Target, a DNA-binding protein from Paenibacillus: MLVYGVNRIAKVLGCSPITVRRIISKHEDFPFNWLSDIGTFEFNTDACQEWWDTHRNVVMKKQIPTNALQQSKFAQKLGVSTRLIAIWRQRGLPAEKLTDGSVWINRRTAKQWFLEQKDERTKFYAEKI

Starting design, a 75-residue minibinder: SSSSARAADDDDDESEEEFLEILYESMRDLGYSYDEFMAMFMRFRAATGGSGAPVRDRFLALVLAIRRRRRLRSQ

Here is the predicted structure of the unmutated complex.
């Protein structure tokens, strides 16, 4: 059965439209056709459902927030200790804690937070994100 | 959500920022900086003149074409 548009295939698969867009952007083997004349995607529901059923664990491991680094990797990227990251979080550095207890820092919102700091040394880290 | 004027944008519950973050992650793997990616998107959006899910899907299609070209070049 053919359906048209990301929203409709998302409904078939039982996921959100952004999940479908993420799959298409990252997984070259997800079945779709782009219909440039009308500006929409065409999906075969049976093929997409088969892909979904065989790749479910790959898709679901993407519970990690987009454009974010785990706190340890964020500290490594900036050349600072995780203790300093914890201090910055206490001062308002945005972070998201997942259900598994891991802490993730969105690079864009962190950059904004650093740029807003009055301390020049702290502000300088915005360039390293 | 029973509004009849939004059939083309129905169930569009993602923010433009969230969509762009996902696509930037895909383009960053190809070596694009954030500034280069955003300039591309802004140029694309100005050229198409639309908003909402139709613009995002057309931009997604452009990104996929760029990625496919890069893959073929790496072979």
């Amino acid at each position: 059965m053919l359906v048209y548009g990301v929203n409709r295939i998302a409904k078939v698969l039982g996921c959100s439209p952004i999940t479908v867009r993420r799959i298409i952007s990252k997984h070259e083997d997800f079945p779709f056709n782009w219909l440039s004349d009308i500006g929409t995607f065409e999906f075969n529901t049976d093929a997409c459902q088969e892909w979904w059923d065989t790749h479910r664990n790959v898709v679901m491991k993407k519970q990690i927030p987009t454009n974010a680094l785990q706190q340890s990797k964020f500290a490594q990227k900036l050349g600072v200790s995780t203790r300093l990251i914890a201090i910055w979080r206490q001062r308002g550095l945005p972070a998201e804690k997942l259900t598994d207890g891991s802490v993730w820092i969105n690079r864009r919102t962190a950059k904004q937070w650093f740029l807003e700091q009055k301390d020049e040394r702290t502000k300088f880290y915005a360039e390293k994100i | 959500s029973s509004s009849s004027a939004r059939a083309a944008d129905d169930d569009d519950d993602e923010s433009e920022e969230e969509f762009l973050e996902i696509l930037y992650e895909s383009m960053r793997d190809l070596g694009y900086s954030y500034d280069e990616f955003m300039a591309m998107f802004m140029r694309f959006r100005a050229a198409t003149g639309g908003s909402g899910a139709p613009v995002r899907d057309r931009f997604l299609a452009l990104v996929l074409a760029i990625r496919r070209r890069r893959r073929l070049r790496s072979q």

The site combined a helical face of the target, carrying Ile18, Arg21, Arg22, Ile24 and Ser25, with the acidic Glu28 and the aromatic Phe32, Trp34 and Phe41. The binder's first helix lay against Ile18, Arg21 and Arg22, while its third ran across the aromatic patch toward Glu28.

All structures here were computed, and every binding outcome was judged from them rather than measured. Each variant was built on the best design so far, the incumbent, and its mutations were carried forward only if it did better. Mutated positions always belong to the binder.

## Variant 1: positions 11, 57 and 67

With Asp11 to Lys, Asp57 to His and Arg67 to Ala, predicted binding weakened sharply relative to the incumbent. The variant could not be placed reliably on the target. Asp57 had formed a salt bridge with the target's Arg21, and Arg67 another with its Glu28, while loop residue Asp11 had only grazed its Asn7. Removing both charge pairs was a plausible cause, though no mutation was isolated.

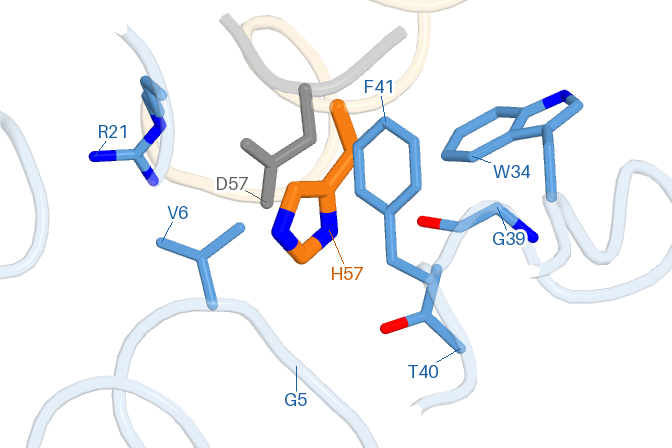
Asp57 to His laid onto the earlier pose near the target's Arg21, Trp34 and Phe41, with the old side chain gray, the new one orange and target residues blue. Only one of the repeated predictions is pictured each time, with dashes for its possible hydrogen bonds; the text counts only contacts that most of the models share.

## Variant 2: positions 12, 13 and 60

Swapping in Asp12 to Asn, Asp13 to His and Leu60 to Ile left a much weaker predicted binder. Again no trustworthy pose emerged. The aspartates had made little or no contact, whereas Leu60 had nestled against the target's Arg21, Ile24 and Phe41. Isoleucine branches nearer the backbone and may have fitted poorly, but two negative charges also disappeared.

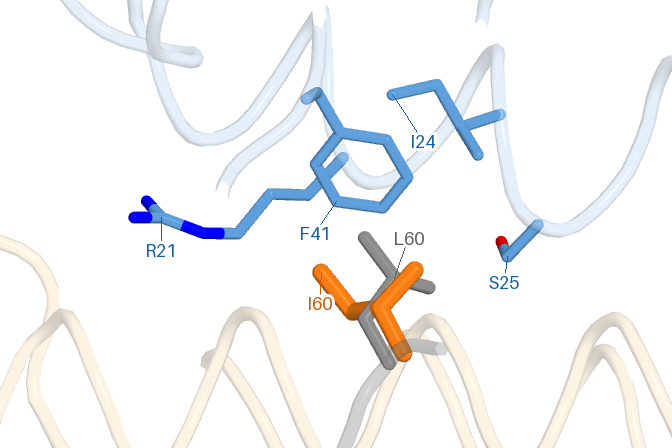
Leu60 to Ile beside the target's Arg21, Ile24, Ser25 and Phe41.

## Variant 3: position 54

Next came Pro54 to Arg, which was predicted to help binding. Neither side chain held a contact with the target, but the pose shifted. The binder's Glu18 and Glu21 gained salt bridges to the target's Lys97 and Arg89, respectively, while its Ser26 lost a backbone hydrogen bond to target Ser25 and its Leu64 left Phe41. Removing a proline from the third helix may have let the binder settle differently. This variant became the incumbent.

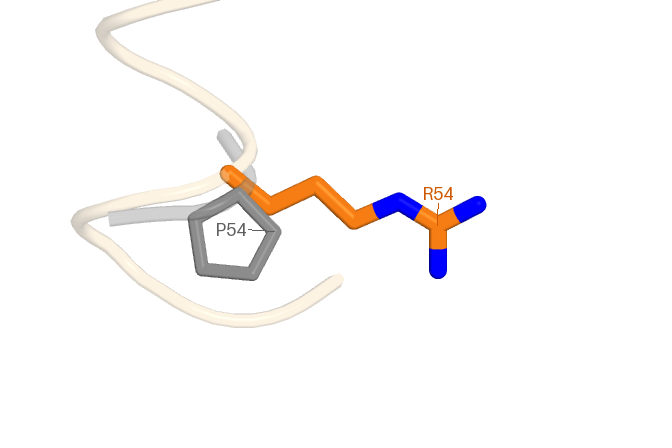
Pro54 to Arg, with no target residue close enough to be drawn.

## Variant 4: position 11

With Asp11 to Met, computed binding weakened relative to the incumbent. Asp11 had been hydrogen-bonding to the target's Asn7, and methionine found no partner. The binder moved, losing the bridge from its Glu21 to Arg89 and bringing its Arg56 near the like-charged target Arg21. The aspartate may have helped hold the pose from the edge of the site.

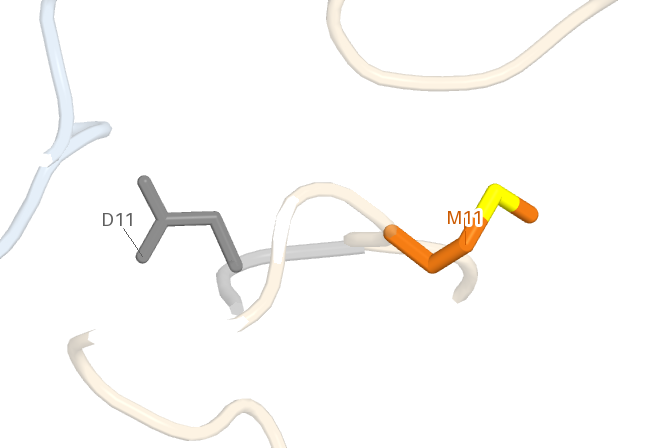
Asp11 to Met, with no target residue near enough to appear.

## Variant 5: positions 10, 26 and 61

Introducing Asp10 to Thr, Ser26 to Val and Ala61 to Val gave a stronger predicted binder. Position 10 lost a marginal contact with the target's Asn7, and position 26 still only brushed its Ser25. Val61 kept alanine's partners, Trp34 and Phe41, but offered those rings more hydrophobic surface. Nearby, the binder's Asp57 gained Trp34, although its Leu60 left Arg21 and Phe41. Better filling of the aromatic patch was a reasonable explanation, but the credit could not be divided. All three mutations were carried forward.

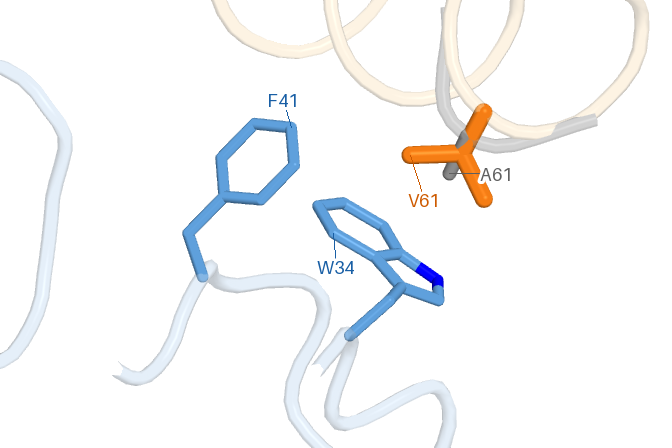
Ala61 to Val against the target's Trp34 and Phe41.

## Variant 6: positions 11, 26 and 71

Asp11 to Asn, Val26 to Phe and Arg71 to Lys came together, and were predicted to hurt binding badly. Lys71 preserved the salt bridge to the target's Glu28 but lost arginine's additional packing there. Asn11 slipped away from target Asn7, and Phe26, despite its bulk, merely skimmed Ser25. The pose changed, with the binder's Ile22 leaving target Arg21 and its Arg56 approaching that residue. Any of the three could have contributed.

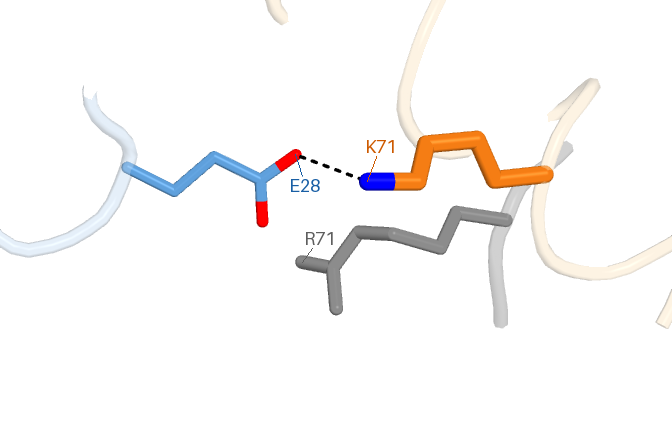
Arg71 to Lys beside the target's Glu28.

## Variant 7: positions 57, 58 and 71

With Asp57 to Trp, Arg58 to Val and Arg71 to Glu, modelled binding fell far below the incumbent's. No dependable binding arrangement was found. The mutations removed Asp57's partnership with the target's Arg21, shortened a side chain that had rested on its Trp34, and put an acid where Arg71 had paired with its Glu28. Lost charge complementarity probably mattered, and tryptophan may also have crowded the aromatic patch.

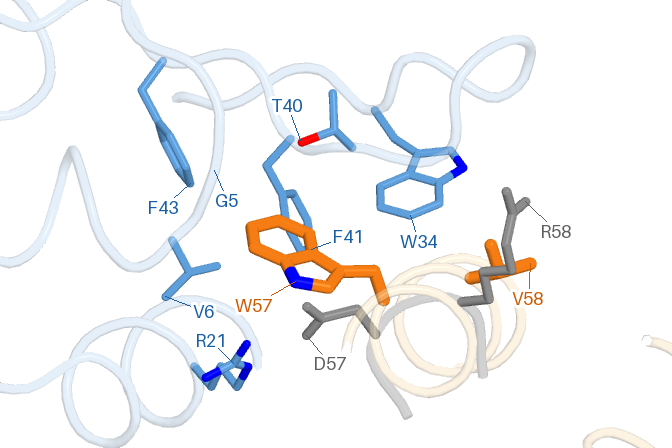
Asp57 to Trp and Arg58 to Val laid onto the earlier pose, near the target's Arg21, Trp34 and Phe41.

## Variant 8: position 25

Swapping Glu25 to Gln left a weaker predicted binder. Glu25 had only lightly touched the target's Lys26, whereas glutamine hydrogen-bonded to the backbone of its Ala95. The binder's Leu60 also gained contacts, but its Ile22 lost target Arg21 and its Leu64 lost Ile24. A negative charge near the target's Arg22 and Lys26 may have been worth more than the new hydrogen bond.

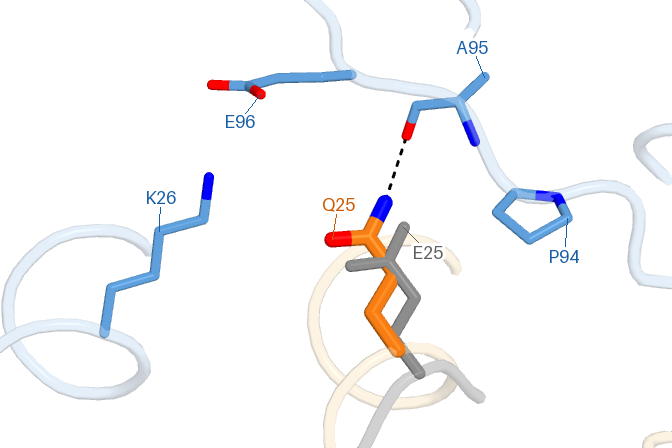
Glu25 to Gln near the target's Lys26, Pro94, Ala95 and Glu96.

## Variant 9: positions 14, 18 and 67

The combination of Glu14 to Leu, Glu18 to Arg and Arg67 to Thr was predicted to do heavy damage to binding. In a shifted pose, Leu14 lost both glutamate's salt bridge to the target's Arg21 and its contact with Ile18, which Arg18 now only grazed. Thr67 reached neither of arginine's partners, target Glu28 and the Ser25 backbone. Polar anchors on both helices had gone at once, so their costs could not be separated.

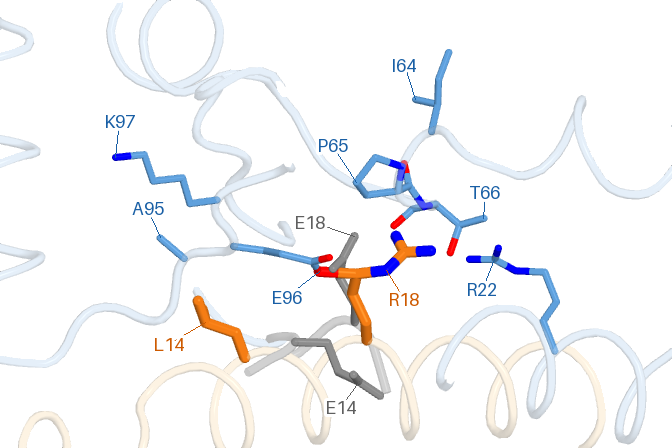
Glu18 to Arg and Glu14 to Leu, with the target's Arg22, Thr66, Glu96 and Lys97 among the residues drawn.

## Variant 10: position 26

With Val26 to His, predicted binding weakened greatly relative to the incumbent. Histidine pressed against the target's Ser25, which valine had scarcely reached. However, the binder shifted: its Ile22 lost target Arg21, its Leu64 lost Ile24, and its Arg56 moved near Arg21. Together with the earlier phenylalanine variant, this suggested that a ring here disturbed the seating of the helices.

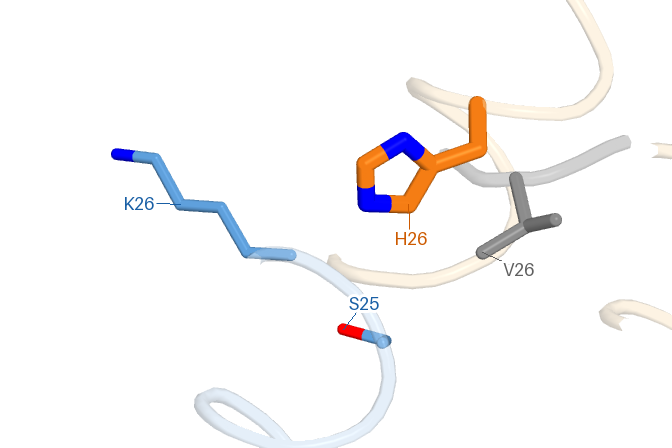
Val26 to His beside the target's Ser25 and Lys26.

## Variant 11: positions 14, 58 and 61

Putting in Glu14 to Leu, Arg58 to Lys and Val61 to Glu produced a far weaker predicted binder. The pose moved, and Glu61 formed a salt bridge with the target's Arg21 as position 14 gave one up. Leu14 kept target Ile18 and Glu61 kept Phe41, but binder positions 57, 58 and 61 all lost Trp34. The new charge pair apparently could not make up for these combined losses.

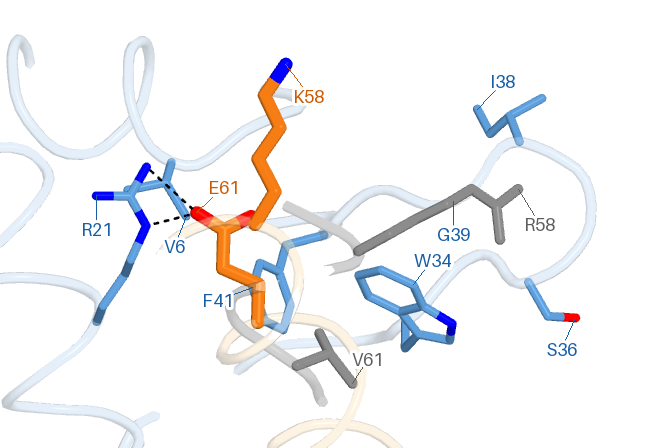
Val61 to Glu and Arg58 to Lys near the target's Arg21, Trp34, Ser36 and Phe41.

## Variant 12: position 64

The single mutation Leu64 to Ile was predicted to help binding. Leucine had lain against the target's Ile24 and Ser25, while isoleucine met its Phe32 instead, with no contacts gained or lost elsewhere. The two side chains are the same size, so the benefit probably came from shape, with the differently placed branch suiting the aromatic ring. Ile64 joined the incumbent.

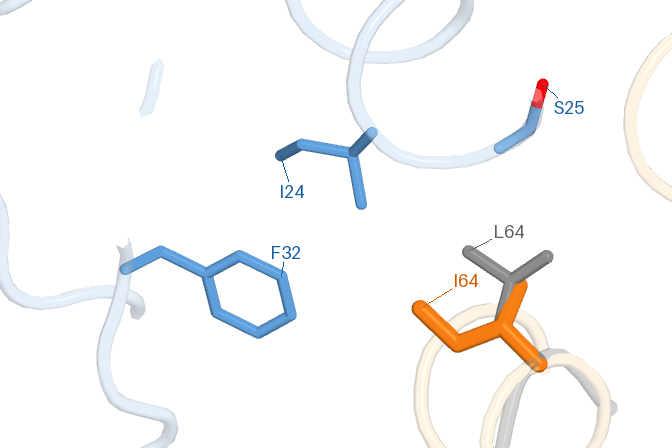
Leu64 to Ile among the target's Ile24, Ser25 and Phe32.

## Variant 13: position 58

With Arg58 to His, computed binding dropped steeply relative to the incumbent. Arginine had both lain along the target's Trp34 and hydrogen-bonded to the backbone of its Ser36. Histidine kept Trp34 and touched Gly39 but lacked that bond, and in the altered pose the binder's Ile64 left Phe32. Arginine's reach and flat, hydrogen-donating tip seemed to matter, consistent with the valine and lysine variants.

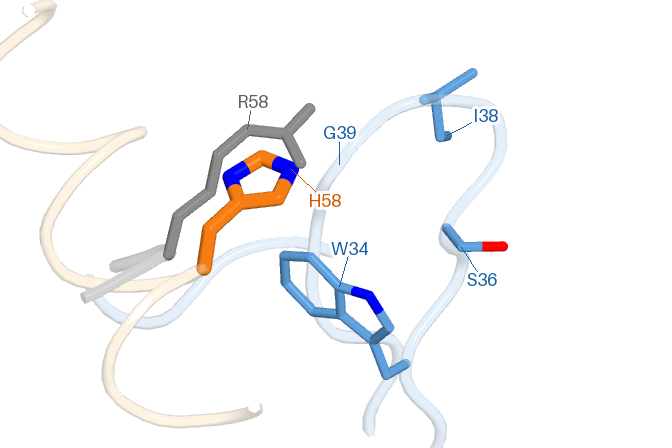
Arg58 to His near the target's Trp34, Ser36, Ile38 and Gly39.

## Variant 14: position 18

Swapping Glu18 to Asp left a much weaker predicted binder. In this incumbent, Glu18 touched the target's Ile18 and formed a salt bridge with its Lys97. Aspartate kept only the first contact. The binder shifted, losing the contacts of its Ile22 with Arg21, Arg58 with Ser36 and Ile64 with Phe32, though its Arg67 gained a bridge to Glu28. The charge was unchanged, so being one carbon shorter was the likely problem.

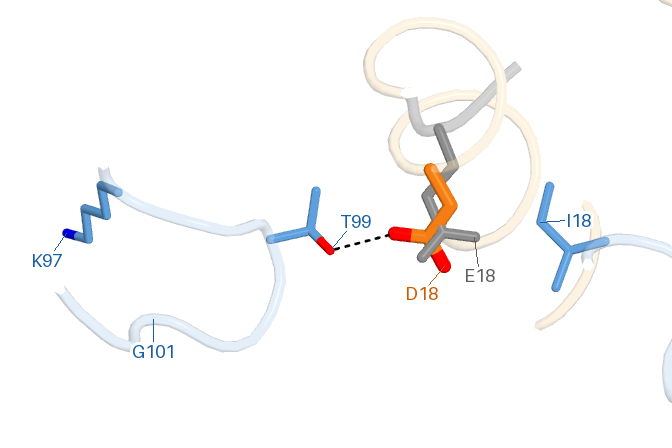
Glu18 to Asp near the target's Ile18, Lys97, Thr99 and Gly101.

## Variant 15: position 2

Ser2 to Pro was predicted to make essentially no difference to binding. Neither residue engaged the target, and in a terminal loop proline presumably had little structure to disturb. The incumbent kept its serine.

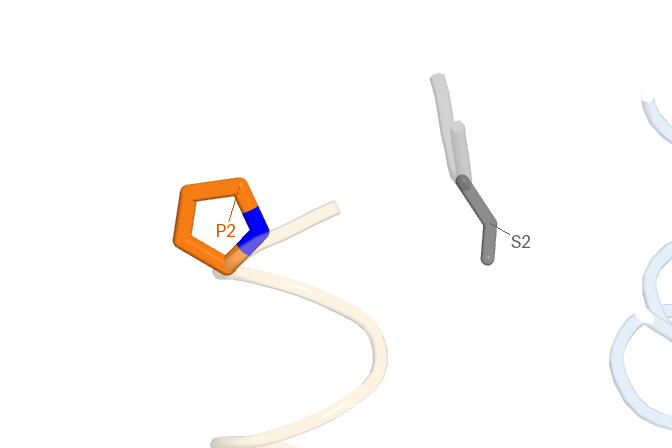
Ser2 to Pro, with no target residue close enough to be shown.

## Variant 16: position 61

With Val61 to Gln, modelled binding weakened drastically relative to the incumbent. Valine had touched both Trp34 and Phe41 of the target, but glutamine retained only Trp34. As the pose shifted, the binder's Asp57 lost Trp34 and its Arg58 lost the Ser36 backbone. Like the glutamate variant, this suggested that a longer, polar side chain was ill suited to the space beside the two rings.

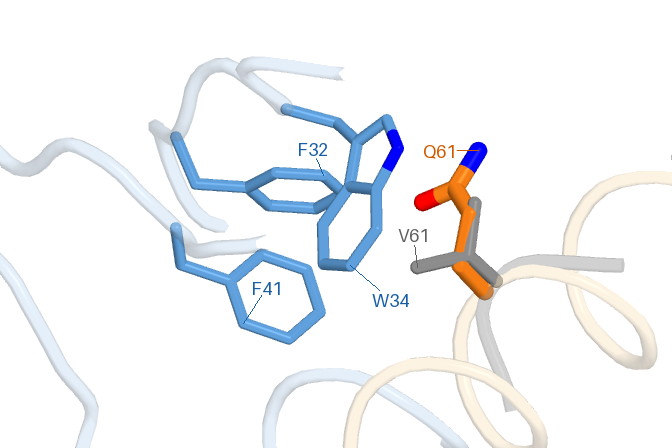
Val61 to Gln beside the target's Phe32, Trp34 and Phe41.

## Variant 17: positions 3, 9 and 67

Introducing Ser3 to Ala, Asp9 to Glu and Arg67 to Lys gave a weaker predicted binder. Positions 3 and 9 had no lasting contact before or after. Lys67 lost arginine's hydrogen bond to the backbone of the target's Ser25, and the binder moved, taking its Ile64 off Phe32. Position 67 was the likeliest cause, although it was not tested alone.

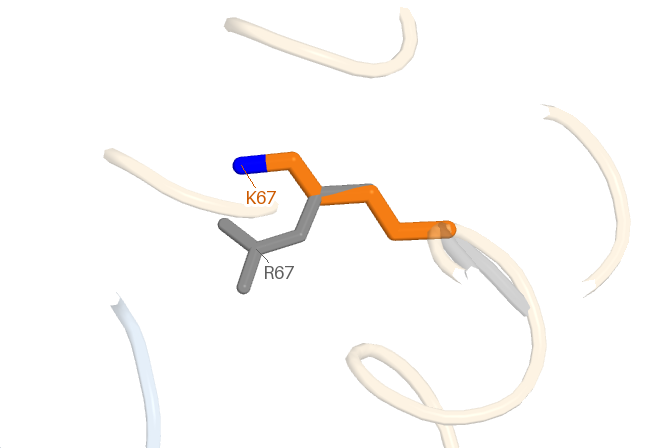
Arg67 to Lys, with no target residue near enough to be drawn.

## Variant 18: positions 6, 24 and 25

Together, Arg6 to Met, Tyr24 to Lys and Glu25 to Tyr were predicted to hurt binding severely. Positions 6 and 24 stayed clear of the target. Glu25 had by now formed a salt bridge with the target's Arg22, which tyrosine did not replace. The shifted binder gained contacts with target Ser25, but its Arg58 lost the Ser36 backbone. This fitted a preference for an acid at position 25, though the other mutations might have affected the binder's own fold.

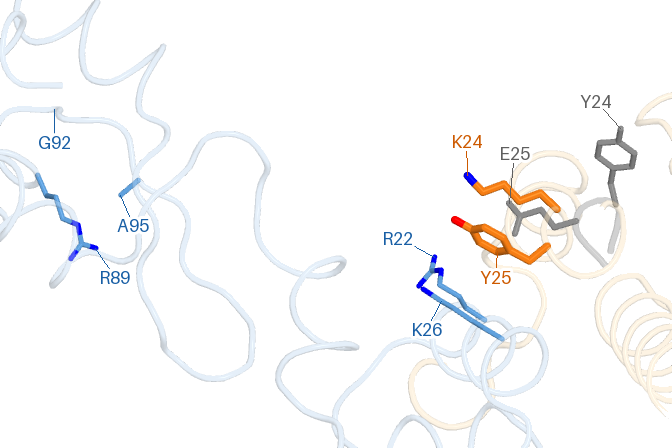
Glu25 to Tyr and Tyr24 to Lys near the target's Arg22, Lys26 and Arg89.

## The final design

The best design overall was variant 12: SSSSARAADTDDDESEEEFLEILYEVMRDLGYSYDEFMAMFMRFRAATGGSGARVRDRFLVLVIAIRRRRRLRSQ

It carried Asp10 to Thr, Ser26 to Val, Pro54 to Arg, Ala61 to Val and Leu64 to Ile. Its predicted binding was far better than the starting design's, and its interface was modelled with confidence.

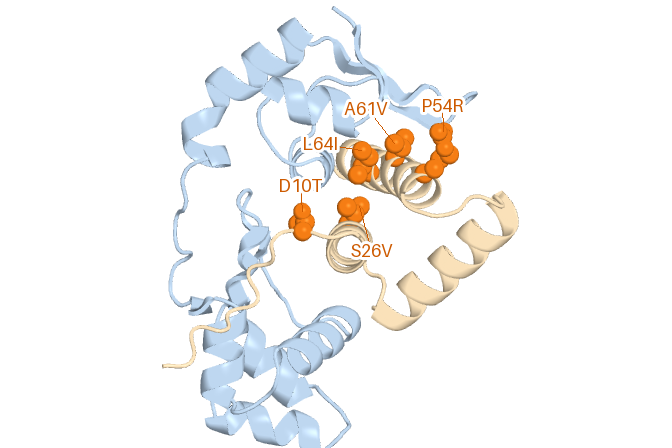
The whole final complex, with the target pale blue, the binder pale orange and the side chains that differ from the start as orange spheres.

## What the target wants

The predictions favored compact hydrophobic side chains over the target's aromatic patch, with the binder's Val61 on Trp34 and Phe41 and its Ile64 on Phe32. On the first helix, Phe19 and Ile22 covered the target's Ile18 and Arg21, though neither was mutated.

Around this core, they favored charged side chains with enough reach. The binder's Glu18, Glu25 and Asp57 paired with the target's Lys97, Arg22 and Arg21, respectively. Its Arg58 lay on Trp34 and bonded to the Ser36 backbone, its Arg67 bonded to the Ser25 backbone, and its Arg68 and Arg71 met Glu28. Positions 18, 25 and 58 were supported by single mutations, while 57, 67 and 71, like Leu60, were changed only in combinations, and 68 not at all.

The predictions disfavored a ring at position 26, a long polar residue at 61, a shorter acid at 18, loss of the charge at 25, replacement of Asp11 and proline at 54. New contacts alone were a poor guide. Many variants with weaker predicted binding gained contacts at the binder's Leu60 while its Ile22 came off the target's Arg21, so the models favored keeping both helices seated over adding any one interaction.